The binder covers a broad surface of an alpha/beta hydrolase from Clavibacter: a largely hydrophobic strand, the helices around it, and loops bearing charged side chains. Every structure and outcome described here is a model's prediction, not an experimental finding.

Target sequence: MLAAVDWLTGSSPVKHEVSPDRVGLLAFSFGGGGAMQAAQSRPSIKAVVAMMPFDGPPEDDPKATTPEYPKLTSPTLVITGQKDDIAVPKDYGKPAYDSIPAGTPKQYLELTGLGHGAGEHVPAPTIRVAVTAFLKRFLDDNHEYTRFICPAPKATGPISASLSSCPKG

Starting minibinder, 85 residues: MTEKEKAIKQLKESTKYLIDLLVDSDESDDLQEEIDKLLEKDGDSGFYERMKKVMLATQDYYINNVDELLKNGGGAFQIPSSGSN

The two are predicted to dock like this:
Amino acid sequence: MLAAVDWLTGSSPVKHEVSPDRVGLLAFSFGGGGAMQAAQSRPSIKAVVAMMPFDGPPEDDPKATTPEYPKLTSPTLVITGQKDDIAVPKDYGKPAYDSIPAGTPKQYLELTGLGHGAGEHVPAPTIRVAVTAFLKRFLDDNHEYTRFICPAPKATGPISASLSSCPKG
Amino acid sequence: MTEKEKAIKQLKESTKYLIDLLVDSDESDDLQEEIDKLLEKDGDSGFYERMKKVMLATQDYYINNVDELLKNGGGAFQIPSSGSN
């Protein structure tokens, strides 16, 4: 994952479309756990969007039953599907969100009735608004997008659960 | 189908899913309209197309570096920085 970042910003065909000092990670499924791990290893990552993430327990802690990100300092958005039976929210995405330090900007959105997402039709505006606002807020440090993140969106309609760390100021 | 071929197939499916969802979907609501107005105000109406370009380049990277894809579980993408607006 981090090698791909270095390639994209250094020598890729899109190197002029990206800024190496304002890099975010967006990932789906098992890659979502990888993105949060990568941002722990590289604290200069400005934002993480983990969609329907799952990851195993840390390999050196056989007693762990949930993913943990206690050193994640990058702003992180976790999106889950309420009915996901692959990346079950209570086993993966929600514990991951909870494990992120309270001082780190973080947001959790659970999508009503949604499974693992791939090949499913989902309400695109709900997800696109959340992802776009989070990236503009934290990659660009643009506070005009804060109102889509804080206070947390209401848990109604396409959203079954909604949390935000909402740092004041 | 080999493990590498499965990983590339899943990568392509996940990339298409995310592009359709985040970039190419025509669905909209009042909040989406507000976001689009803010992007225009910021001079960043190209945000979605830039995201698509970077996601497709990321897909190409992993197709050419399949062992890294297998280690990272696929579907992981770098997202565009906003660049200099």
């Amino acid at each position: 994952m981090l090698a791909a970042v270095d390639w994209l910003t250094g020598s890729s065909p899109v190197k002029h479309e990206v800024s190496p000092d304002r890099v975010g990670l967006l990932a789906f499924s098992f890659g979502g756990g990888g993105a949060m791990q990568a941002a722990q290893s590289r604290p200069s990552i400005k934002a993480v969007v983990a969609m329907m993430p799952f990851d195993g327990p840390p390999e050196d802690d056989p007693k762990a039953t949930t993913p943990e990100y206690p050193k994640l300092t990058s702003p992180t958005l976790v999106i889950t599907g309420q009915k996901d039976d692959i990346a079950v929210p209570k086993d993966y995405g929600k514990p991951a969100y909870d494990s992120i330090p309270a001082g780190t900007p973080k947001q959790y959105l659970e999508l009503t009735g949604l499974g693992h997402g791939a090949g499913e039709h989902v309400p695109a505006p709900t997800i696109r608004v959340a992802v776009t606002a989070f990236l503009k807020r934290f990659l660009d440090d643009n506070h005009e997008y804060t109102r889509f993140i804080c206070p947390a969106p209401k848990a109604t309609g396409p959203i079954s659960a909604s949390l935000s760390s909402c740092p004041k100021g | 189908m080999t493990e590498k071929e499965k990983a590339i197939k899943q990568l392509k499916e996940s990339t298409k899913y995310l592009i359709d969802l985040l970039v190419d979907s025509d669905e909209s609501d009042d909040l989406q309209e507000e976001i689009d107005k803010l992007l225009e105000k910021d001079g960043d109406s190209g945000f979605y197309e830039r995201m698509k370009k970077v996601m497709l380049a990321t897909q190409d990277y992993y197709i050419n570096n399949v062992d890294e894809l297998l280690k990272n579980g696929g579907g992981a993408f770098q997202i565009p920085s906003s660049g200099s607006n």

Each step edits the binder and is compared with the reference, the best design so far.

## Step 1

Does Glu34Trp/Gly75Gln/Ile79Lys make the binder bind better?

Prediction: No, it binds worse. On the binder's strand, Lys79 forms a salt bridge with target Asp140, but sits near the like-charged Lys136 and loses isoleucine's packing against Leu26 and Leu135. Backbone hydrogen bonds to target Gly24 and Leu26 also disappear. Charge probably suits this greasy patch poorly, though Trp34 also gives up a salt bridge to target Arg147.

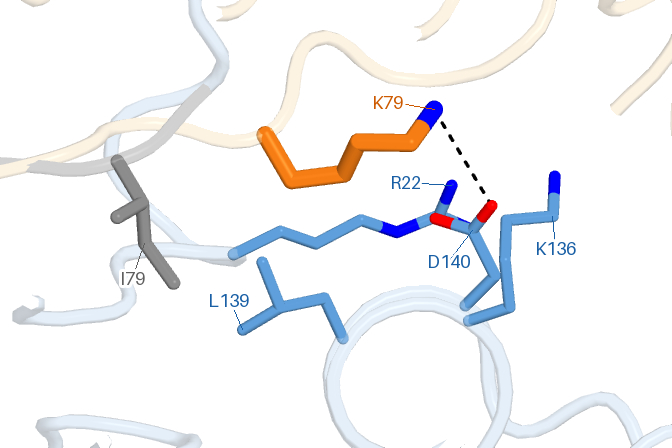
Ile79Lys, old binder overlaid on the new pose, with the old side chain gray, the new orange, and target Arg22, Lys136, Leu139 and Asp140 blue. Here and below, any dashes link polar atoms that lie close in one sampled model; the text follows the consensus of the predictions, so the two can differ.

## Step 2

Up, down or flat: where does Asp29Pro/Leu39Ile/Tyr61Met take binding?

Prediction: Down. Each edit sheds a target contact: loop residue 29 leaves Pro125, while helix residues 39 and 61 leave Lys136 and Ala3, respectively. These losses may add up.

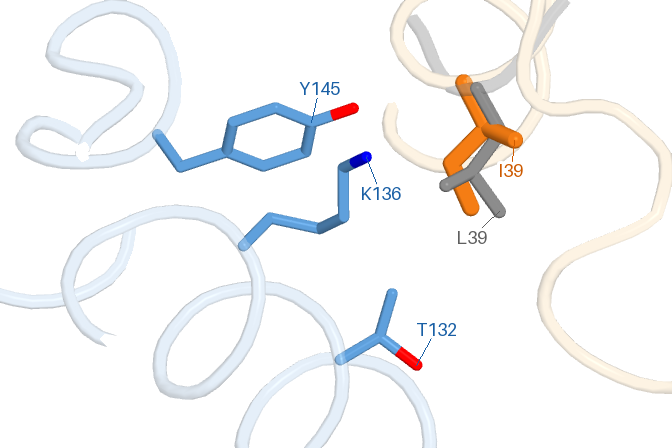
Leu39Ile beside target Thr132, Lys136 and Tyr145.

## Step 3

If the binder carries Asp29Asn/Asp44Gly/Ser84Thr, does binding strengthen?

Prediction: No, it weakens. Positions 29 and 84 keep their contacts, but loop residue 44 loses its salt bridge to target Lys136. That is a plausible cost, even though binder Asp42 picks up the same lysine.

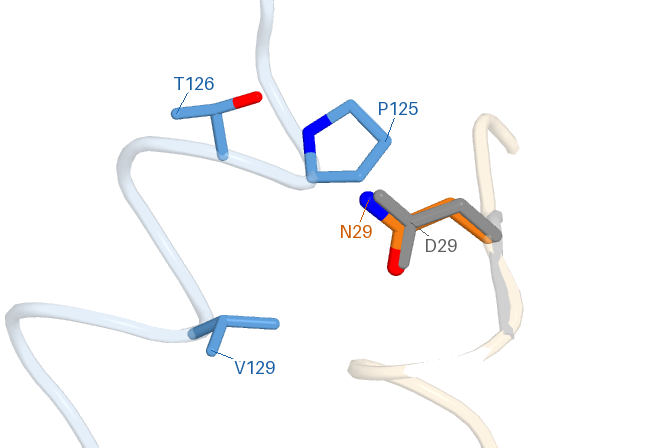
Asp29Asn beside target Pro125, Thr126 and Val129.

## Step 4

What is the consequence of Asp29Arg/Tyr48Gln/Pro80Ile?

Prediction: Reduced binding. Arg29 brings positive charge near target Arg128, while Gln48 in the third helix loses tyrosine's packing against that arginine. Together these may outweigh Ile80's new backbone hydrogen bond to target Gly24.

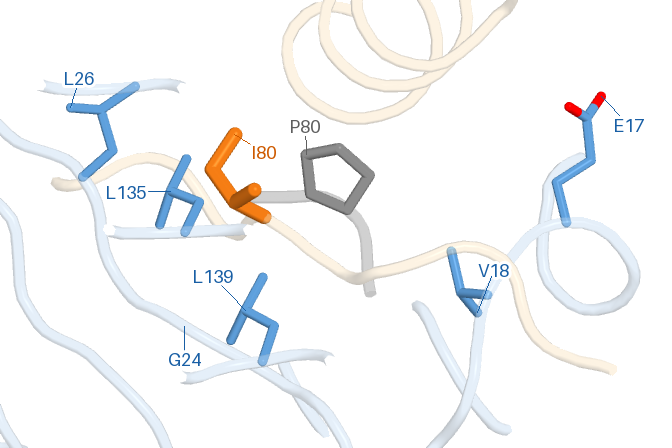
Pro80Ile near target Gly24, Leu26 and Leu135.

## Step 5

Is binding lower or higher after Glu34Asp/Lys53Leu/Ile79Met?

Prediction: Neither; essentially the same. Salt bridges to target Arg147 and Glu17 vanish without evident net cost. Unlike lysine, Met79 keeps the backbone bond to target Gly24 and the packing against Leu26 and Leu135, consistent with a hydrophobic preference here.

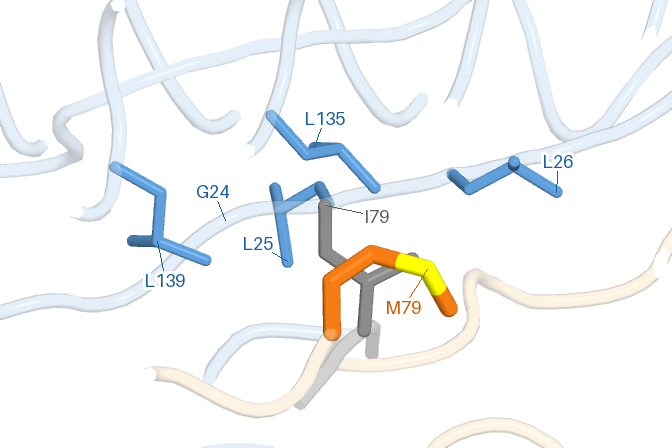
Ile79Met beside target Gly24, Leu26 and Leu135.

## Step 6

Is Gln32Ile/Asp42Ser/Ser82Ala an upgrade?

Prediction: No, more of a sidegrade. The edits remove hydrogen bonds to target Arg128, Asn142, Tyr145 and Asp140. In the second helix, Ile32 adds packing against target Pro125, which may compensate.

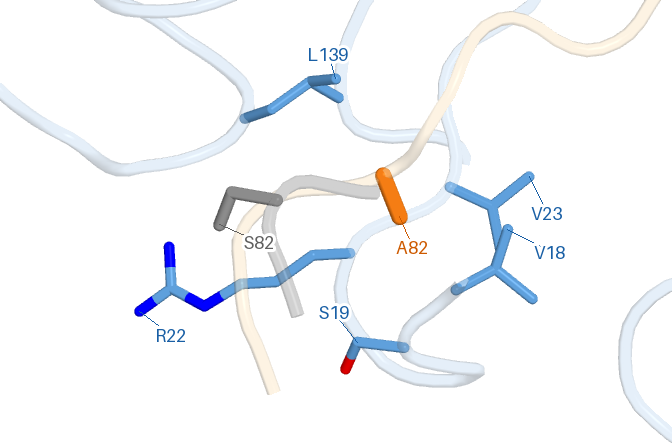
Ser82Ala, old binder overlaid on the new pose, near target Val18, Arg22 and Leu139.

## Step 7

Does Ser81Val improve binding?

Prediction: Yes, binding goes up. Serine lies against target Val18 and Arg22; valine instead makes a backbone hydrogen bond to Gly24 and nestles against Leu25, Leu26 and Leu135. The strand pairing shifts, with binder Ile79 now bonding to target Leu26 and binder Phe77 to target Phe28. Valine is hydrophobic and favors strands, which likely supports this arrangement. This design becomes the reference.

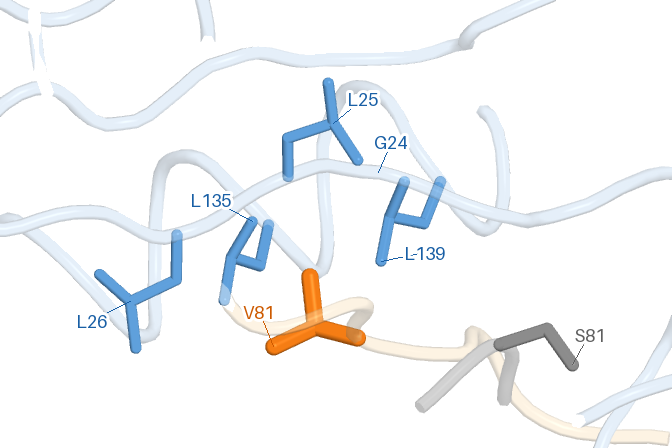
Ser81Val, old binder overlaid on the new pose, beside target Gly24, Leu25, Leu26 and Leu135.

## Step 8

Does Ile35Tyr/Asp42Glu/Gly73Trp send binding up, send it down or leave it flat?

Prediction: Down, by a lot. In the second helix, Ile35 sits among target Val129, Thr132, Ala133, Tyr145 and Phe148. Tyrosine stays there and hydrogen-bonds to Thr132, but binder Leu31 loses its packing against target Val129 and Phe148. Crowding is a reasonable guess, although the other edits may contribute.

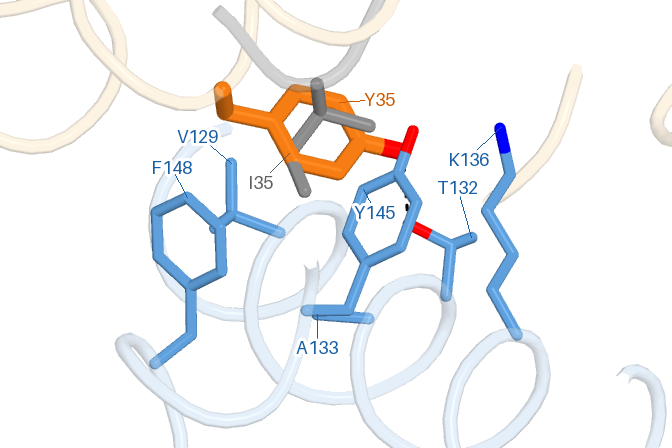
Ile35Tyr among target Val129, Thr132, Tyr145 and Phe148.

## Step 9

With Gly74Lys, does binding get stronger?

Prediction: No, it stays about the same. Neither residue makes lasting contact with the target from this loop, so the new charge apparently has little to act on.

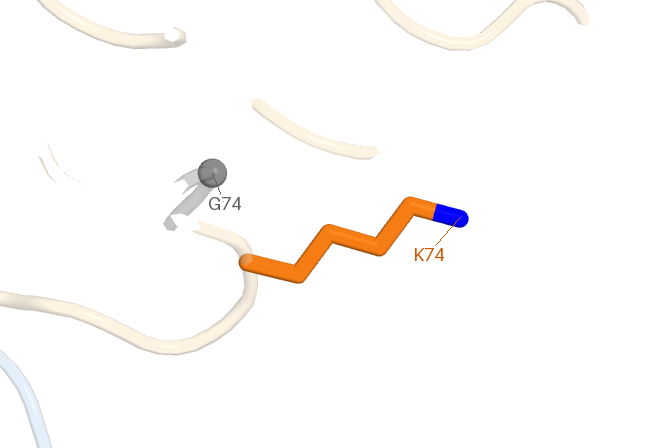
Gly74Lys, with no target residue close enough to draw.

## Step 10

How can we sum up the effect of Gln32Met/Phe47Ala/Glu68Val?

Prediction: Unaltered binding. Ala47 in the third helix gives up packing against target Thr132, Leu135 and Lys136, and Val68 loses a hydrogen bond to target Met1. Met32 additionally reaches target Pro125, but the contacts do not readily explain such tolerance.

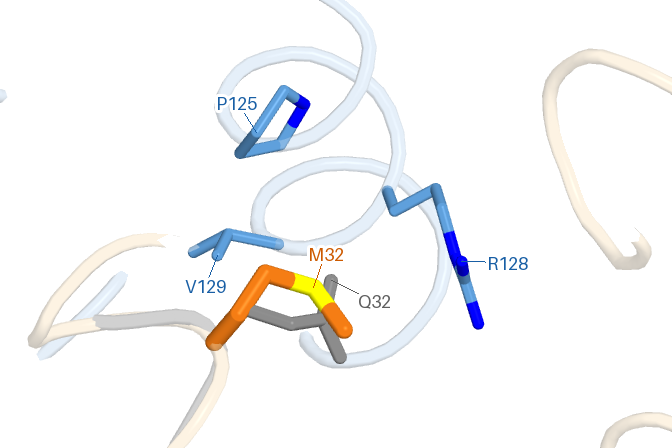
Gln32Met beside target Pro125, Arg128 and Val129.

## Step 11

Does Ser25Pro leave binding lower or higher?

Prediction: Neither. This loop position trades a backbone hydrogen bond to target Arg128 for packing against it, apparently an even exchange.

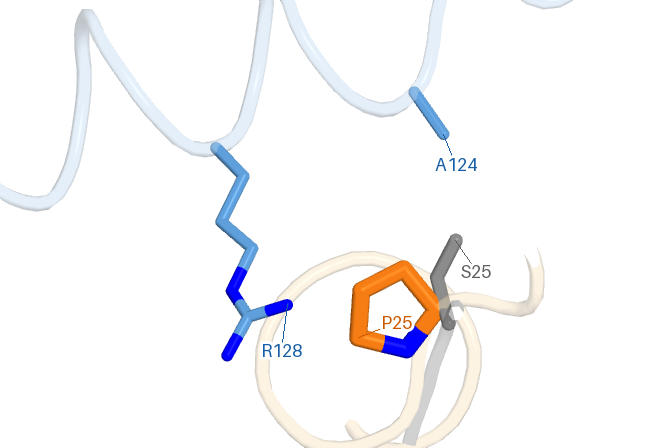
Ser25Pro beside target Ala124 and Arg128.

## Step 12

Does Ser84Lys count as an upgrade?

Prediction: No, a sidegrade. In the binder's tail, serine's side-chain hydrogen bonds to target Arg22 and Asp140 disappear, while the backbone bonds persist. The backbone may be what matters here.

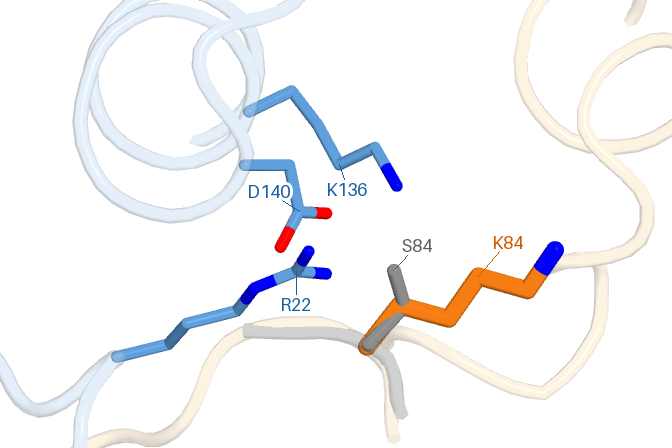
Ser84Lys near target Arg22, Lys136 and Asp140.

## Step 13

Does Asp42Ser/Gly73Ala/Phe77Tyr help the binder hold on?

Prediction: No, binding stays about the same. Position 42 again loses its hydrogen bonds to target Asn142 and Tyr145, and position 77 loses its backbone bond to target Phe28. Ala73's new packing against target Phe30 may offset this.

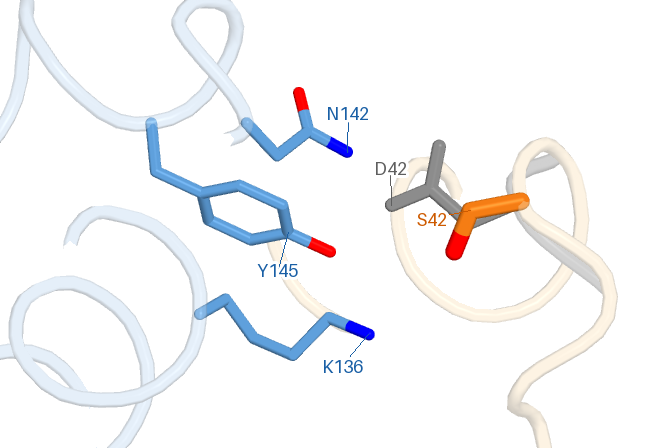
Asp42Ser near target Lys136, Asn142 and Tyr145.

## Step 14

Up, down or flat for Gln32Glu/Glu68Val/Gln78Val?

Prediction: Down. Glu32 gains a salt bridge to target Arg128, but on the strand the shorter Val78 loses target Ala27, Gly31 and Gly34 while gaining Leu25. Glu68Val also appears in the neutral step 10, so suspicion falls more on the other two edits.

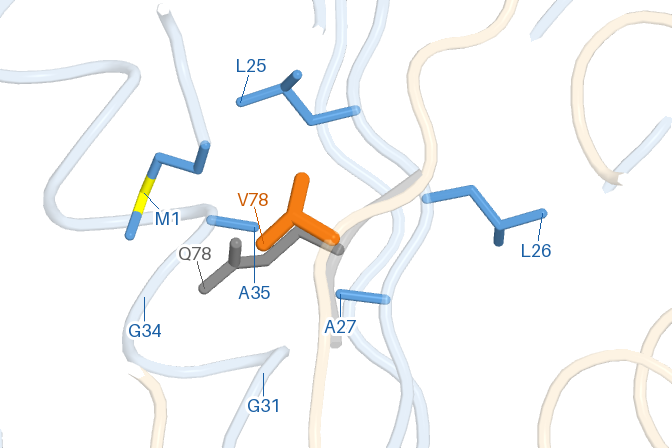
Gln78Val near target Met1, Leu25, Ala27 and Ala35.

## Step 15

If the binder takes on Lys41Phe/Lys53Leu/Gly73Glu, does binding strengthen?

Prediction: No, it weakens sharply. The variant cannot be placed reliably on the target, so its contacts are unknown. It removes the lysines that pair with target Glu144 and Glu17, and puts charge in a loop near target Phe30. Lys53Leu is tolerated in step 5, hinting at the other edits or the combination.

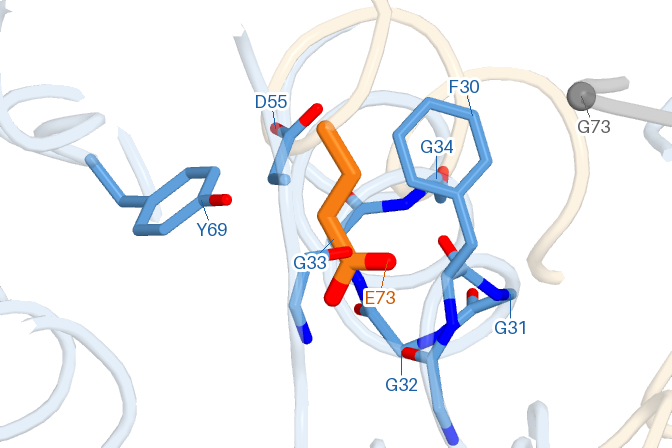
Gly73Glu, variant overlaid on the earlier design's pose, near target Phe30, Phe54 and Asp55.

## Step 16

What does Tyr48Phe mean for binding?

Prediction: Essentially no change. The ring still rests against target Arg128 and Thr132, so the hydroxyl's lost hydrogen bond to Thr132 seems dispensable.

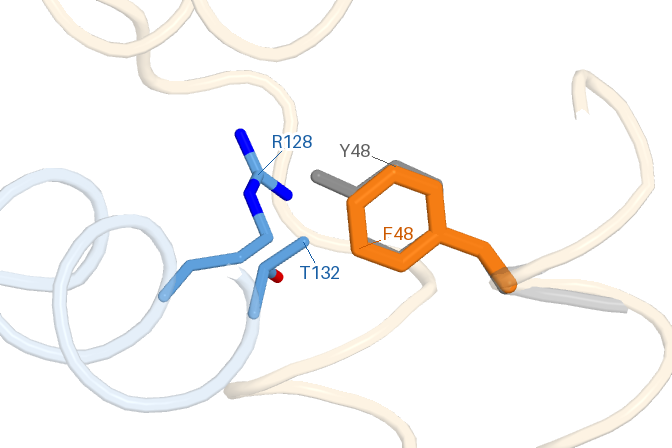
Tyr48Phe beside target Arg128 and Thr132.

## Step 17

Is binding lower or higher with Phe77Ser/Ile79Phe/Ser84Lys?

Prediction: Higher. Just before the strand, Ser77 keeps the backbone pairing with target Phe28 and adds hydroxyl hydrogen bonds to the backbone of Phe28 and Gly31. Phe79 preserves the pairing with target Leu26, which binder Met55 now also contacts. Ser84Lys is neutral alone, so the gain probably involves 77 or 79, though neither is isolated. All three edits enter the reference.

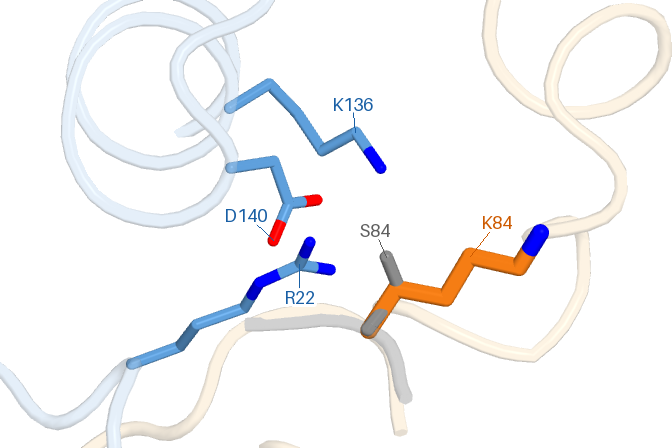
Ser84Lys with target Arg22, Lys136 and Asp140.

## Step 18

Is Asn72Asp an upgrade?

Prediction: No, a sideways move. Both similarly shaped side chains hydrogen-bond from this loop to the backbone of target Met1, and the reference stands.

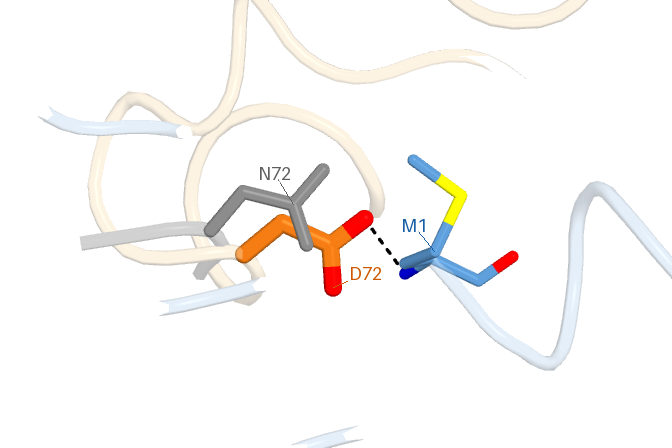
Asn72Asp beside target Met1.

## What does this target want?

The best design carries Phe77Ser/Ile79Phe/Ser81Val/Ser84Lys. It is predicted to bind better than the start, with a confidently modelled interface.

Final sequence: MTEKEKAIKQLKESTKYLIDLLVDSDESDDLQEEIDKLLEKDGDSGFYERMKKVMLATQDYYINNVDELLKNGGGASQFPVSGKN

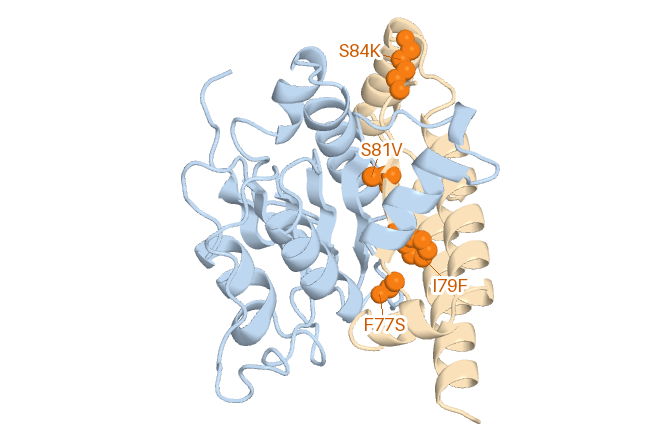
The final complex, target pale blue and binder pale orange, with side chains that differ from the start as orange spheres.

The predictions favor a binder strand paired along target Gly24 to Phe28. Valine at binder position 81 has the clearest support, since it helps on its own. Combined edits suggest a small hydrogen-bonding residue at 77, glutamine at 78 and a hydrophobic residue at 79.

The binder's helices supply the remaining hydrophobic core of the modelled interface: Leu18, Leu21 and Leu22 in the first, Leu31, Ile35, Leu38 and Leu39 in the second, and aromatic rings at 48 and 61 in the third. Several polar side-chain contacts, including those from 42, 48 and 84, appear negotiable.

The predictions argue against lysine at binder position 79, extra bulk at 35, positive charge beside target Arg128, and giving up the salt bridges of binder Lys41 and Asp44. Each caution is tentative, because each comes from edits made together.